# Fitting an antibody to a PTS sugar transporter

A surface rich in alanine and glycine gives an antibody little to grip. With few large side chains to enclose, a binder must make use of methyl groups and exposed backbone. This was the problem posed by a site on a PTS sugar transporter from Nocardiopsaceae, where helices lay beside short loops.

Target sequence: MADKAAAIVAGLGGAGNIEDIEACITRLRTEVYDPGLVDEKALRAAGAHGVLVSGAVVQVVVGPEADTLTDDIHDLLD

Starting antibody Fv, heavy and light variable domains: VH: QVQLVQSGAEVKKPGASVKVSCKASGYTFTFWLIHWVRQAPGQGLEWMGYINPFDGRTKYNEKFRGKATMTSDTSASTAYMELSSLRSDDTAVYYCARESRSSLSLGYWGQGTTVTVSS VL: DIVMTQSPSTLSASVGDRVTITCKASQDIGKRLAWYQQKPGKAPKLLISDADSLQSGVPSRFSGSGSGTEFTLTISSLQPDDFATYFCQQSKSLPVTFGQGTKLEIK

A model of the two together, with the target as the first chain:
Amino acid sequence: MADKAAAIVAGLGGAGNIEDIEACITRLRTEVYDPGLVDEKALRAAGAHGVLVSGAVVQVVVGPEADTLTDDIHDLLD
Amino acid sequence: QVQLVQSGAEVKKPGASVKVSCKASGYTFTFWLIHWVRQAPGQGLEWMGYINPFDGRTKYNEKFRGKATMTSDTSASTAYMELSSLRSDDTAVYYCARESRSSLSLGYWGQGTTVTVSS
Amino acid sequence: DIVMTQSPSTLSASVGDRVTITCKASQDIGKRLAWYQQKPGKAPKLLISDADSLQSGVPSRFSGSGSGTEFTLTISSLQPDDFATYFCQQSKSLPVTFGQGTKLEIK
């Protein structure tokens, strides 16, 4: 749903912070410009089952909707 | 077309406050940070902070903490910046700007709002 | 705070000239540098992000290069429309900081 995609983008620090995003089975694998802008609490409130931050790579566990959410997020990026 | 339209010029006396608006159109307002940048007459550019319109989260340049208050109204697709306890050295053009697809790079700018503080 | 230092402060050149503006960062910023053009009475316009990524609608005579602490903006063949002030800006970390500007004057 677009609301869930919007909430995930906000938790990642806004659309400008997303360098790259792709689905991997049940996860959104994102590369961000600034990991300091990532809000793990906001991502969990958006429906993430887990969040793993390793440097600039942020993995967001969303379950079987990962492909659909990735497509929705791509549609919202410039 | 991404567009940011700011409120008009203001003339204020020392001690007053001013609230500058920045109305956004042409994109999904809550997905992108809005930054504020000032430019004193004949001077360079100075970053003041940003707001995330989705949740209202802000980050201020420490120089402007307590001076500037940034808010947004999602239903109006509008960001605001209020300047309090105005002094003559607050005289400047104030810009809102949205990020590009590269964080902290400012791809879209409002036309600027001139605030003049004089006694 | 990361200090951005531009040179020269003022540059005079003729139409057709190749001009280069330099920006130095006080610490390593990788390629996280933007260039802006500003004309009198107007908002800045983003020309280049990430040191060398030309923004849509910006003429190809503009180019950027550099990484780490030293960066350049080059205009390969100066046009009358390029008379403006140019700013660099580091996009690596908060607070965002700008260079003091380079005024490009056409002879």
């Amino acid at each position: 749903m677009a609301d869930k995609a919007a909430a995930i983008v906000a938790g990642l620090g806004g659309a400008g912070n997303i360098e790259d995003i792709e689905a991997c089975i049940t996860r959104l694998r994102t590369e961000v410009y600034d990991p300091g802008l990532v809000d793990e609490k906001a991502l969990r409130a958006a429906g993430a089952h887990g969040v793993l931050v390793s440097g600039a790579v942020v993995q967001v566990v969303v379950g079987p909707e990962a492909d659909t959410l990735t497509d929705d997020i791509h549609d919202l990026l410039d | 077309q991404v567009q940011l339209v700011q409120s008009g010029a203001e003339v204020k006396k020392p001690g007053a406050s001013v609230k500058v608006s920045c109305k956004a159109s042409g994109y999904t307002f809550t997905f992108w940070l809005i930054h504020w940048v000032r430019q004193a007459p004949g001077q360079g550019l100075e970053w003041m902070g940003y707001i995330n319109p989705f949740d209202g989260r802000t980050k201020y340049n420490e120089k402007f903490r307590g001076k500037a208050t940034m808010t947004s109204d999602t239903s109006a697709s509008t960001a605001y910046m209020e300047l309090s306890s105005l002094r003559s050295d607050d005289t400047a053009v104030y810009y809102c700007a949205r990020e590009s697809r590269s964080s902290l790079s400012l791809g879209y700018w409002g036309q600027g709002t001139t605030v003049t503080v004089s006694s | 705070d990361i200090v951005m230092t531009q040179s020269p402060s003022t540059l005079s050149a003729s139409v057709g000239d190749r001009v280069t503006i330099t920006c130095k960062a006080s610490q390593d910023i990788g390629k996280r540098l933007a260039w802006y053009q500003q004309k009198p009475g107007k908002a800045p316009k983003l020309l280049i992000s990430d040191a060398d990524s030309l923004q849509s609608g910006v003429p190809s005579r503009f180019s950027g290069s550099g990484s780490g602490t030293e960066f350049t903006l080059t205009i390969s063949s100066l046009q009358p429309d390029d008379f403006a002030t140019y700013f660099c800006q580091q996009s690596k970390s908060l607070p965002v900081t700008f260079g003091q500007g380079t005024k490009l004057e056409i002879k």

All structures and binding outcomes here were computed by a predictive model, and none was measured experimentally. Each trial was compared with the parent, meaning the best design up to that point, and mutations were carried forward only where stated. Antibody residues are labelled heavy or light and numbered sequentially along each chain.

## Trial 1: heavy p.Ser103His

With heavy p.Ser103His in CDR-H3, predicted affinity increased greatly, and the variant became the parent. Both residues made a backbone-to-backbone hydrogen bond with target Gly16 and rested against target Tyr33. Elsewhere, heavy Arg101 gained a hydrogen bond to the backbone of target Ala15, while the losses included a salt bridge between heavy Arg98 and target Asp78. The imidazole may have offered the tyrosine a broader surface than serine could.

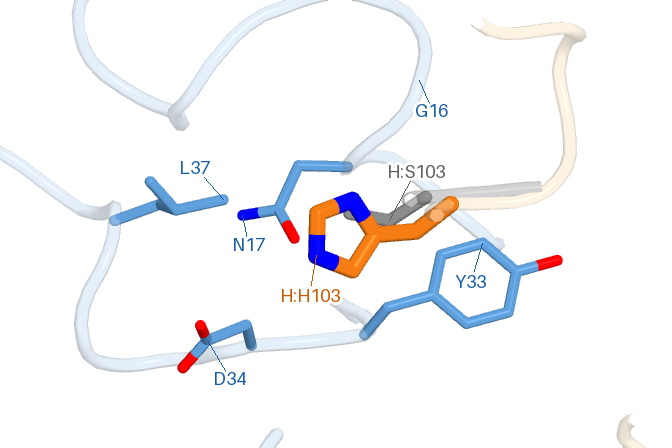
Heavy p.Ser103His is shown with the old side chain in gray, the new one in orange, and target residues including Gly16 and Tyr33 in blue. Each close-up shows one of several predicted models, with close polar atoms joined by dashes; the description keeps to bonds found in a majority of the models.

## Trial 2: heavy p.Phe31Glu and p.His103Ser

Combining heavy p.Phe31Glu in CDR-H1 with p.His103Ser gave a design that ranked far worse. It could not be placed reliably on the target. Heavy Phe31 had covered target Ala6, Val9 and Leu76, a nonpolar patch unlikely to welcome a carboxylate. However, restoring the serine could have explained the drop by itself.

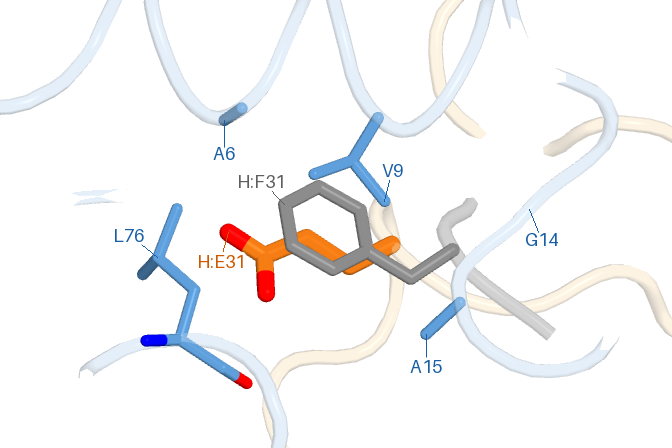
Heavy p.Phe31Glu is shown with target Ala6, Val9, Ala15 and Leu76.

## Trial 3: heavy p.His103Val

Heavy p.His103Val was predicted to be severely damaging. No dependable binding geometry emerged. Valine is short and branched, and perhaps could not reproduce the fit of histidine against target Tyr33.

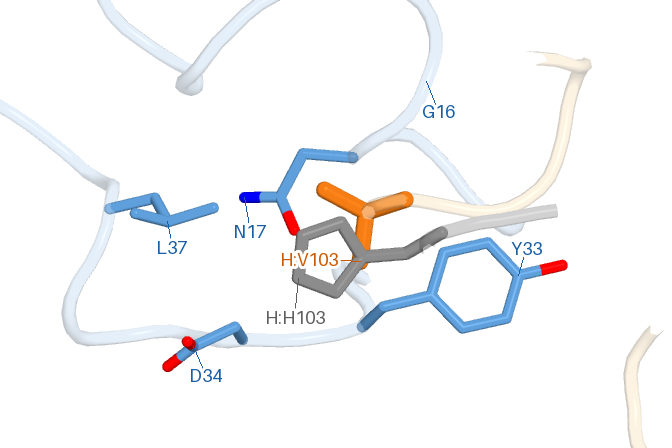
Heavy p.His103Val appears with target Gly16, Asn17 and Tyr33.

## Trial 4: heavy p.Tyr50Val

The predicted effect of heavy p.Tyr50Val in CDR-H2 was negative. Tyrosine had only grazed target Leu37, and valine made no lasting contact. Although other contacts formed, heavy Arg101 and His103 lost their hydrogen bonds to target Ala15 and Gly16, respectively. The tyrosine may therefore have helped position the neighboring loops.

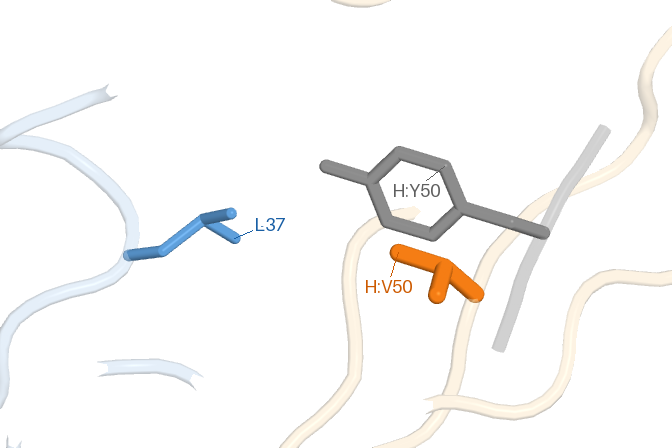
Heavy p.Tyr50Val is drawn with target Leu37.

## Trial 5: heavy p.His103Gly

The heavy p.His103Gly variant was predicted to bind far worse. Its position on the target was uncertain. Glycine could in principle keep the backbone bond to target Gly16, but it offered Tyr33 no side chain and may have loosened the loop.

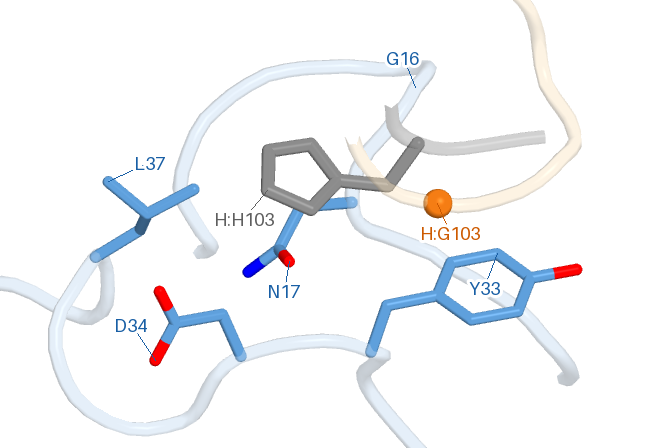
Heavy p.His103Gly is shown with target Gly16, Tyr33 and Leu37.

## Trial 6: heavy p.Arg101Ile

Predicted affinity decreased sharply with heavy p.Arg101Ile in CDR-H3. Arginine had donated hydrogen bonds to the backbone of target Ala15 and Ile18 while lying against Leu77. An isoleucine side chain has neither that reach nor any donor, which may explain why no convincing complex was obtained.

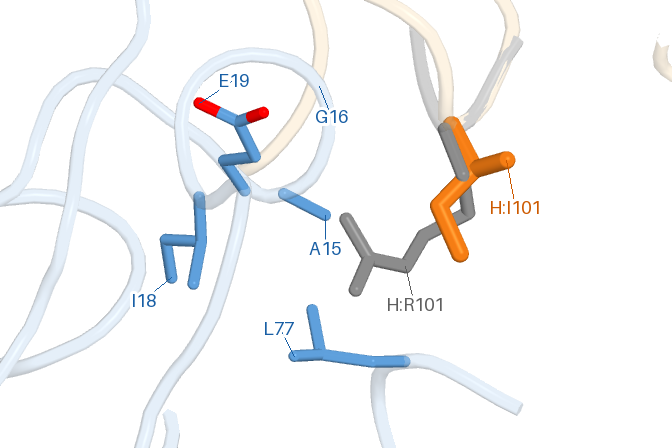
Heavy p.Arg101Ile, overlaid on the parent's pose, is shown with target Ala15, Ile18 and Leu77.

## Trial 7: heavy p.Phe31Val and p.Asn52Leu

Together, heavy p.Phe31Val and p.Asn52Leu ranked far better, and both were carried forward. Heavy Val31 kept the contacts with target Ala6 and Val9 and the backbone bond to Ala15. It gave up target Leu76, which instead met heavy Thr28 and formed a hydrogen bond through its backbone with heavy Trp32. In CDR-H2, heavy Leu52 reached target Ala10, whereas asparagine had lacked a stable partner.

A closer nonpolar fit plausibly outweighed the loss of the bond from heavy Arg101 to target Ala15. Neither mutation was tested alone, so the credit belonged to the pair.

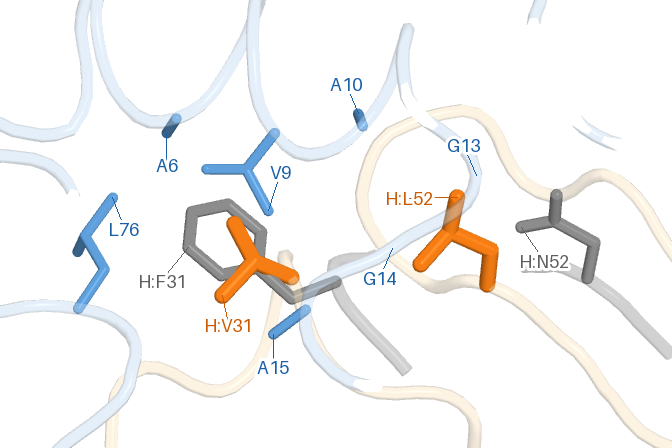
Heavy p.Phe31Val and p.Asn52Leu appear with target Ala6, Val9, Ala10, Ala15 and Leu76.

## Trial 8: heavy p.Thr28Asn and p.Phe54Trp

Heavy p.Thr28Asn with p.Phe54Trp was predicted to be tolerated, ranking about level with the parent, which was retained. Heavy Asn28 still touched target Leu76. In CDR-H2, tryptophan covered target Ala6, Ala7 and Ala10 just as phenylalanine had, so the larger ring found no new partner.

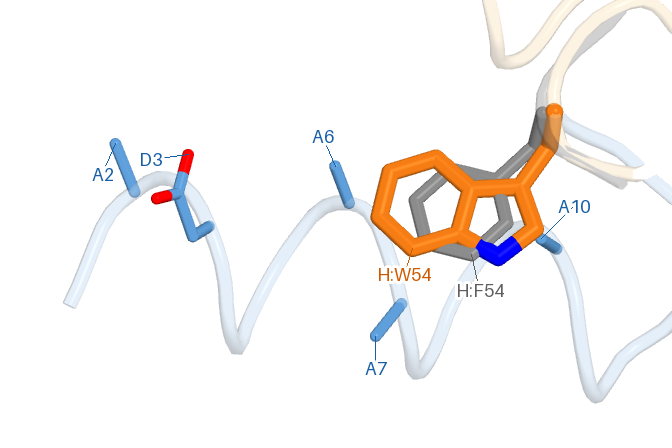
Heavy p.Phe54Trp is drawn with target Ala6, Ala7 and Ala10.

## Trial 9: heavy p.Val31Leu and p.Phe54Leu

The pairing of heavy p.Val31Leu and p.Phe54Leu had a strongly negative predicted effect. Heavy Leu31 reached target Leu76, but heavy Thr28 lost its contact there and heavy Trp32 its hydrogen bond. Meanwhile, heavy Leu54 held only target Ala10, releasing Ala6 and Ala7. Crowding in CDR-H1, poorer coverage of the helix, or both could have been responsible.

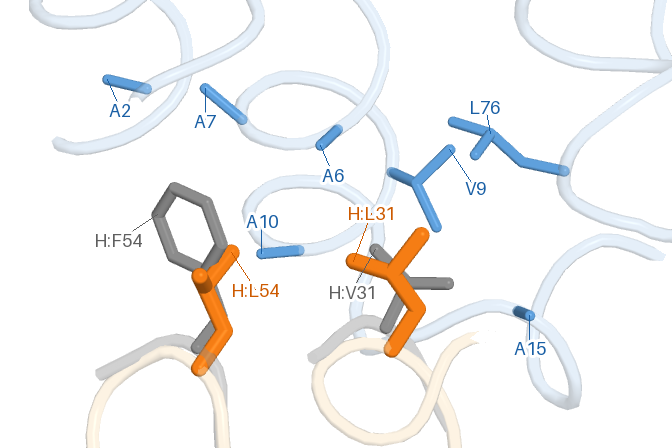
Heavy p.Val31Leu and p.Phe54Leu are shown with target Ala6, Ala7, Val9, Ala10 and Leu76.

## Trial 10: heavy p.Phe54Glu

Heavy p.Phe54Glu decreased predicted affinity. Glutamate touched target Ala10 but not Ala6 or Ala7, and heavy Asp55 came close to the similarly charged target Asp39. Lost nonpolar contact and charge repulsion probably both contributed.

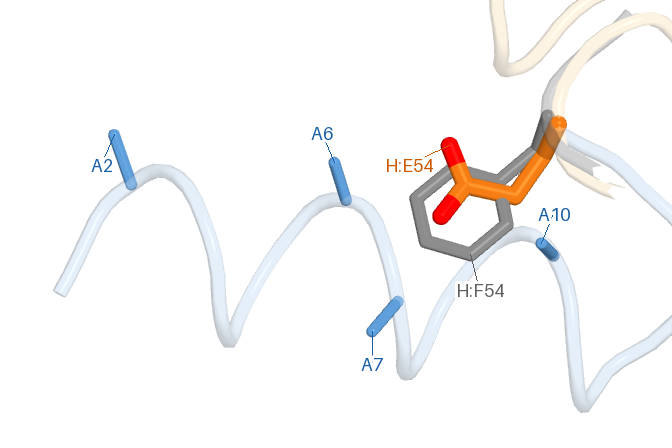
Heavy p.Phe54Glu appears with target Ala6, Ala7 and Ala10.

## Trial 11: heavy p.Phe54Tyr

Predicted affinity was essentially unchanged by heavy p.Phe54Tyr, and the parent stayed. The ring still spanned target Ala6, Ala7 and Ala10, and the added hydroxyl brought no evident benefit.

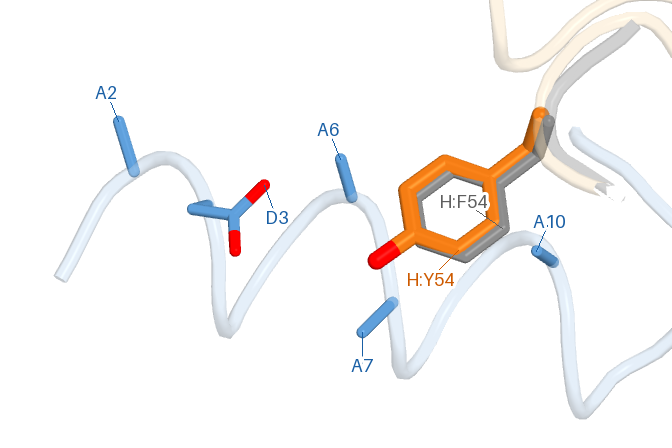
Heavy p.Phe54Tyr is drawn with target Asp3, Ala6, Ala7 and Ala10.

## Trial 12: heavy p.Leu52Val and p.Arg101Lys

A variant carrying heavy p.Leu52Val and p.Arg101Lys was predicted to bind much worse. Valine still met target Ala10, but lysine bonded to the backbone of target Leu77 instead of Ile18. Heavy Trp32 lost its contact with target Gly16 and its bond to Leu76. Lysine's amine may have been a poor substitute for the broad guanidinium despite the equal charge, although the valine could also have contributed.

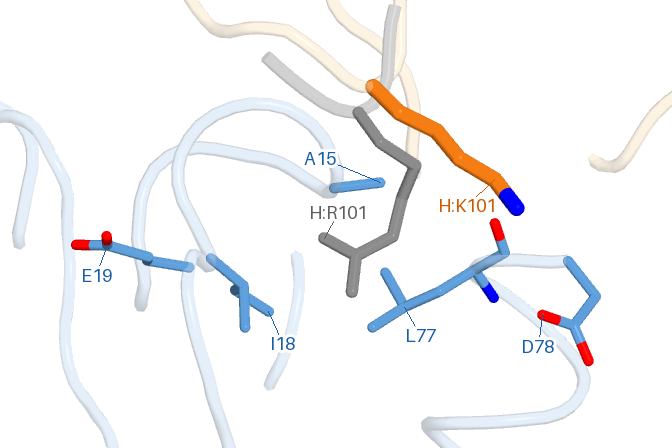
Heavy p.Arg101Lys is shown with target Ile18, Leu77 and Asp78.

## Trial 13: heavy p.Phe54Tyr and p.His103Arg

With heavy p.Phe54Tyr and p.His103Arg, the design ranked worse. The tyrosine had been neutral alone, which pointed to the arginine. Yet heavy Arg103 kept target Gly16 and Tyr33, reached Leu37 and formed a salt bridge with Asp34. These contacts did not explain the decline.

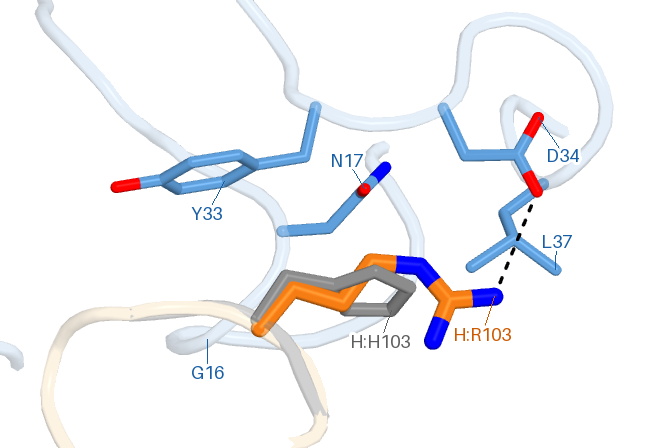
Heavy p.His103Arg appears with target Gly16, Tyr33, Asp34 and Leu37.

## Trial 14: heavy p.Phe54Ile

Heavy p.Phe54Ile was predicted to be damaging. Isoleucine retained target Ala6 and Ala10 but missed Ala7. Being nonpolar was apparently insufficient here, since only the aromatic rings had spanned the whole patch.

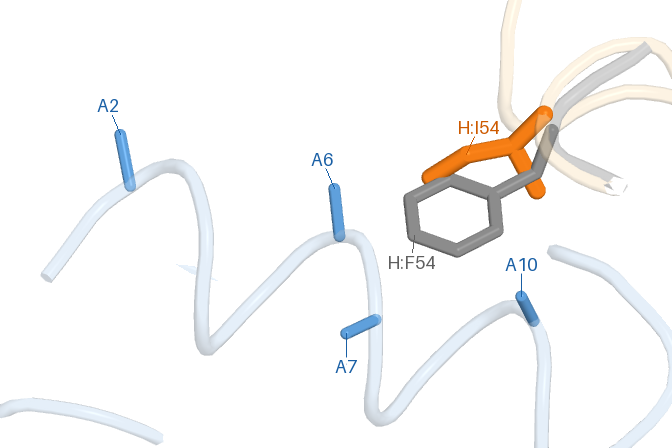
Heavy p.Phe54Ile is drawn with target Ala6, Ala7 and Ala10.

## Trial 15: heavy p.Leu33Trp

In CDR-H1, heavy p.Leu33Trp was predicted to be advantageous, and it joined the parent. Leucine had made no persistent contact, whereas tryptophan hydrogen-bonded to the backbone of target Gly13 and leaned on Leu37, which heavy His103 now also touched. Indole combines a donor with a wide nonpolar face, which probably suited a glycine loop beside a leucine.

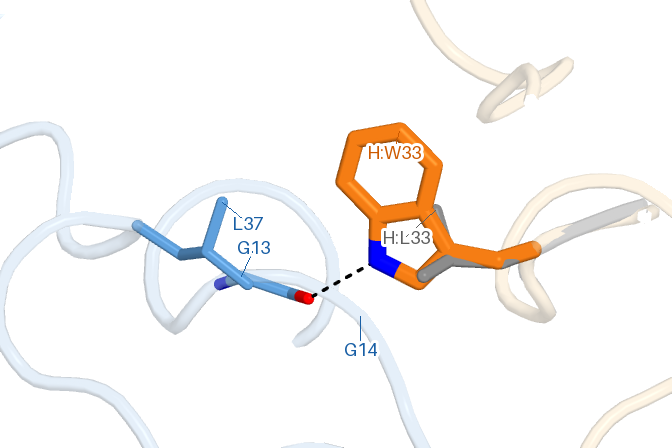
Heavy p.Leu33Trp is shown with target Gly13, Gly14 and Leu37.

## Trial 16: heavy p.Tyr27Met

The heavy p.Tyr27Met variant in CDR-H1 ranked about the same and was not kept. Tyrosine had merely brushed target Asp78, and methionine found no regular partner. Heavy Val31 gained packing against target Ala15 while heavy Trp32 lost its bond to target Leu76, with no clear net effect.

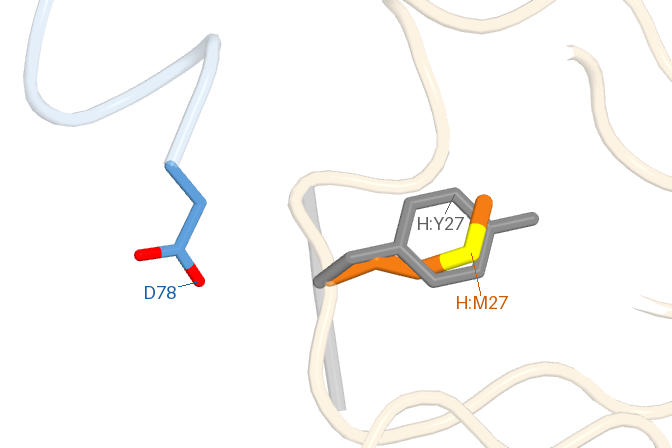
Heavy p.Tyr27Met appears with target Asp78.

## The final design and what this target wants

The best design came from trial 15 and ranked far better than the start. It carried heavy p.Phe31Val, p.Leu33Trp, p.Asn52Leu and p.Ser103His, and its interface was predicted with confidence.

Final sequence: VH: QVQLVQSGAEVKKPGASVKVSCKASGYTFTVWWIHWVRQAPGQGLEWMGYILPFDGRTKYNEKFRGKATMTSDTSASTAYMELSSLRSDDTAVYYCARESRSHLSLGYWGQGTTVTVSS VL: DIVMTQSPSTLSASVGDRVTITCKASQDIGKRLAWYQQKPGKAPKLLISDADSLQSGVPSRFSGSGSGTEFTLTISSLQPDDFATYFCQQSKSLPVTFGQGTKLEIK

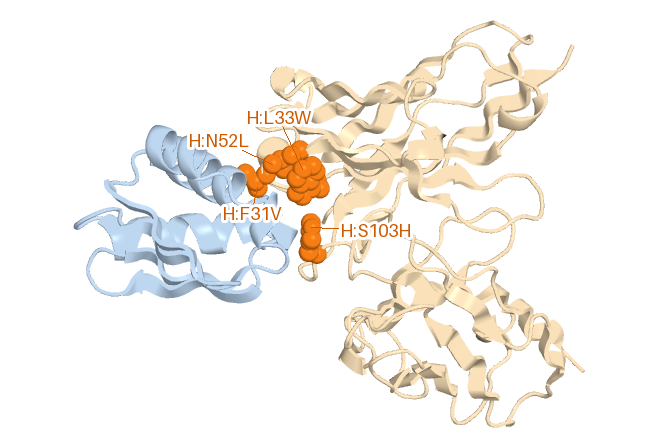
The whole final complex is shown with the target in pale blue, the antibody in pale orange, and side chains that differ from the start as orange spheres.

The heavy chain carried nearly all of the modelled interface, with light Arg32 adding a contact to target Tyr33. Heavy Arg98 formed a salt bridge with target Asp78, but most polar contacts went to the target's backbone, from heavy Val31, Trp32, Trp33, Arg57 and His103.

Against the alanine-rich helix, the predictions favored an aromatic ring at heavy 54, together with the pair of valine at heavy 31 and leucine at heavy 52. Against the loops, they favored tryptophan at heavy 33 and histidine at heavy 103. They also favored keeping heavy Tyr50, despite its marginal contact, and heavy Arg101, although in the final complex it retained only its packing against target Leu77.

The changes to avoid, by these predictions, were aliphatic or acidic residues at heavy 54, valine at heavy 50, isoleucine and possibly lysine at heavy 101, and serine, glycine, valine or arginine at heavy 103. Overall, the predictions favored close nonpolar coverage and hydrogen bonds to exposed backbone, while an extra salt bridge did not guarantee a better rank.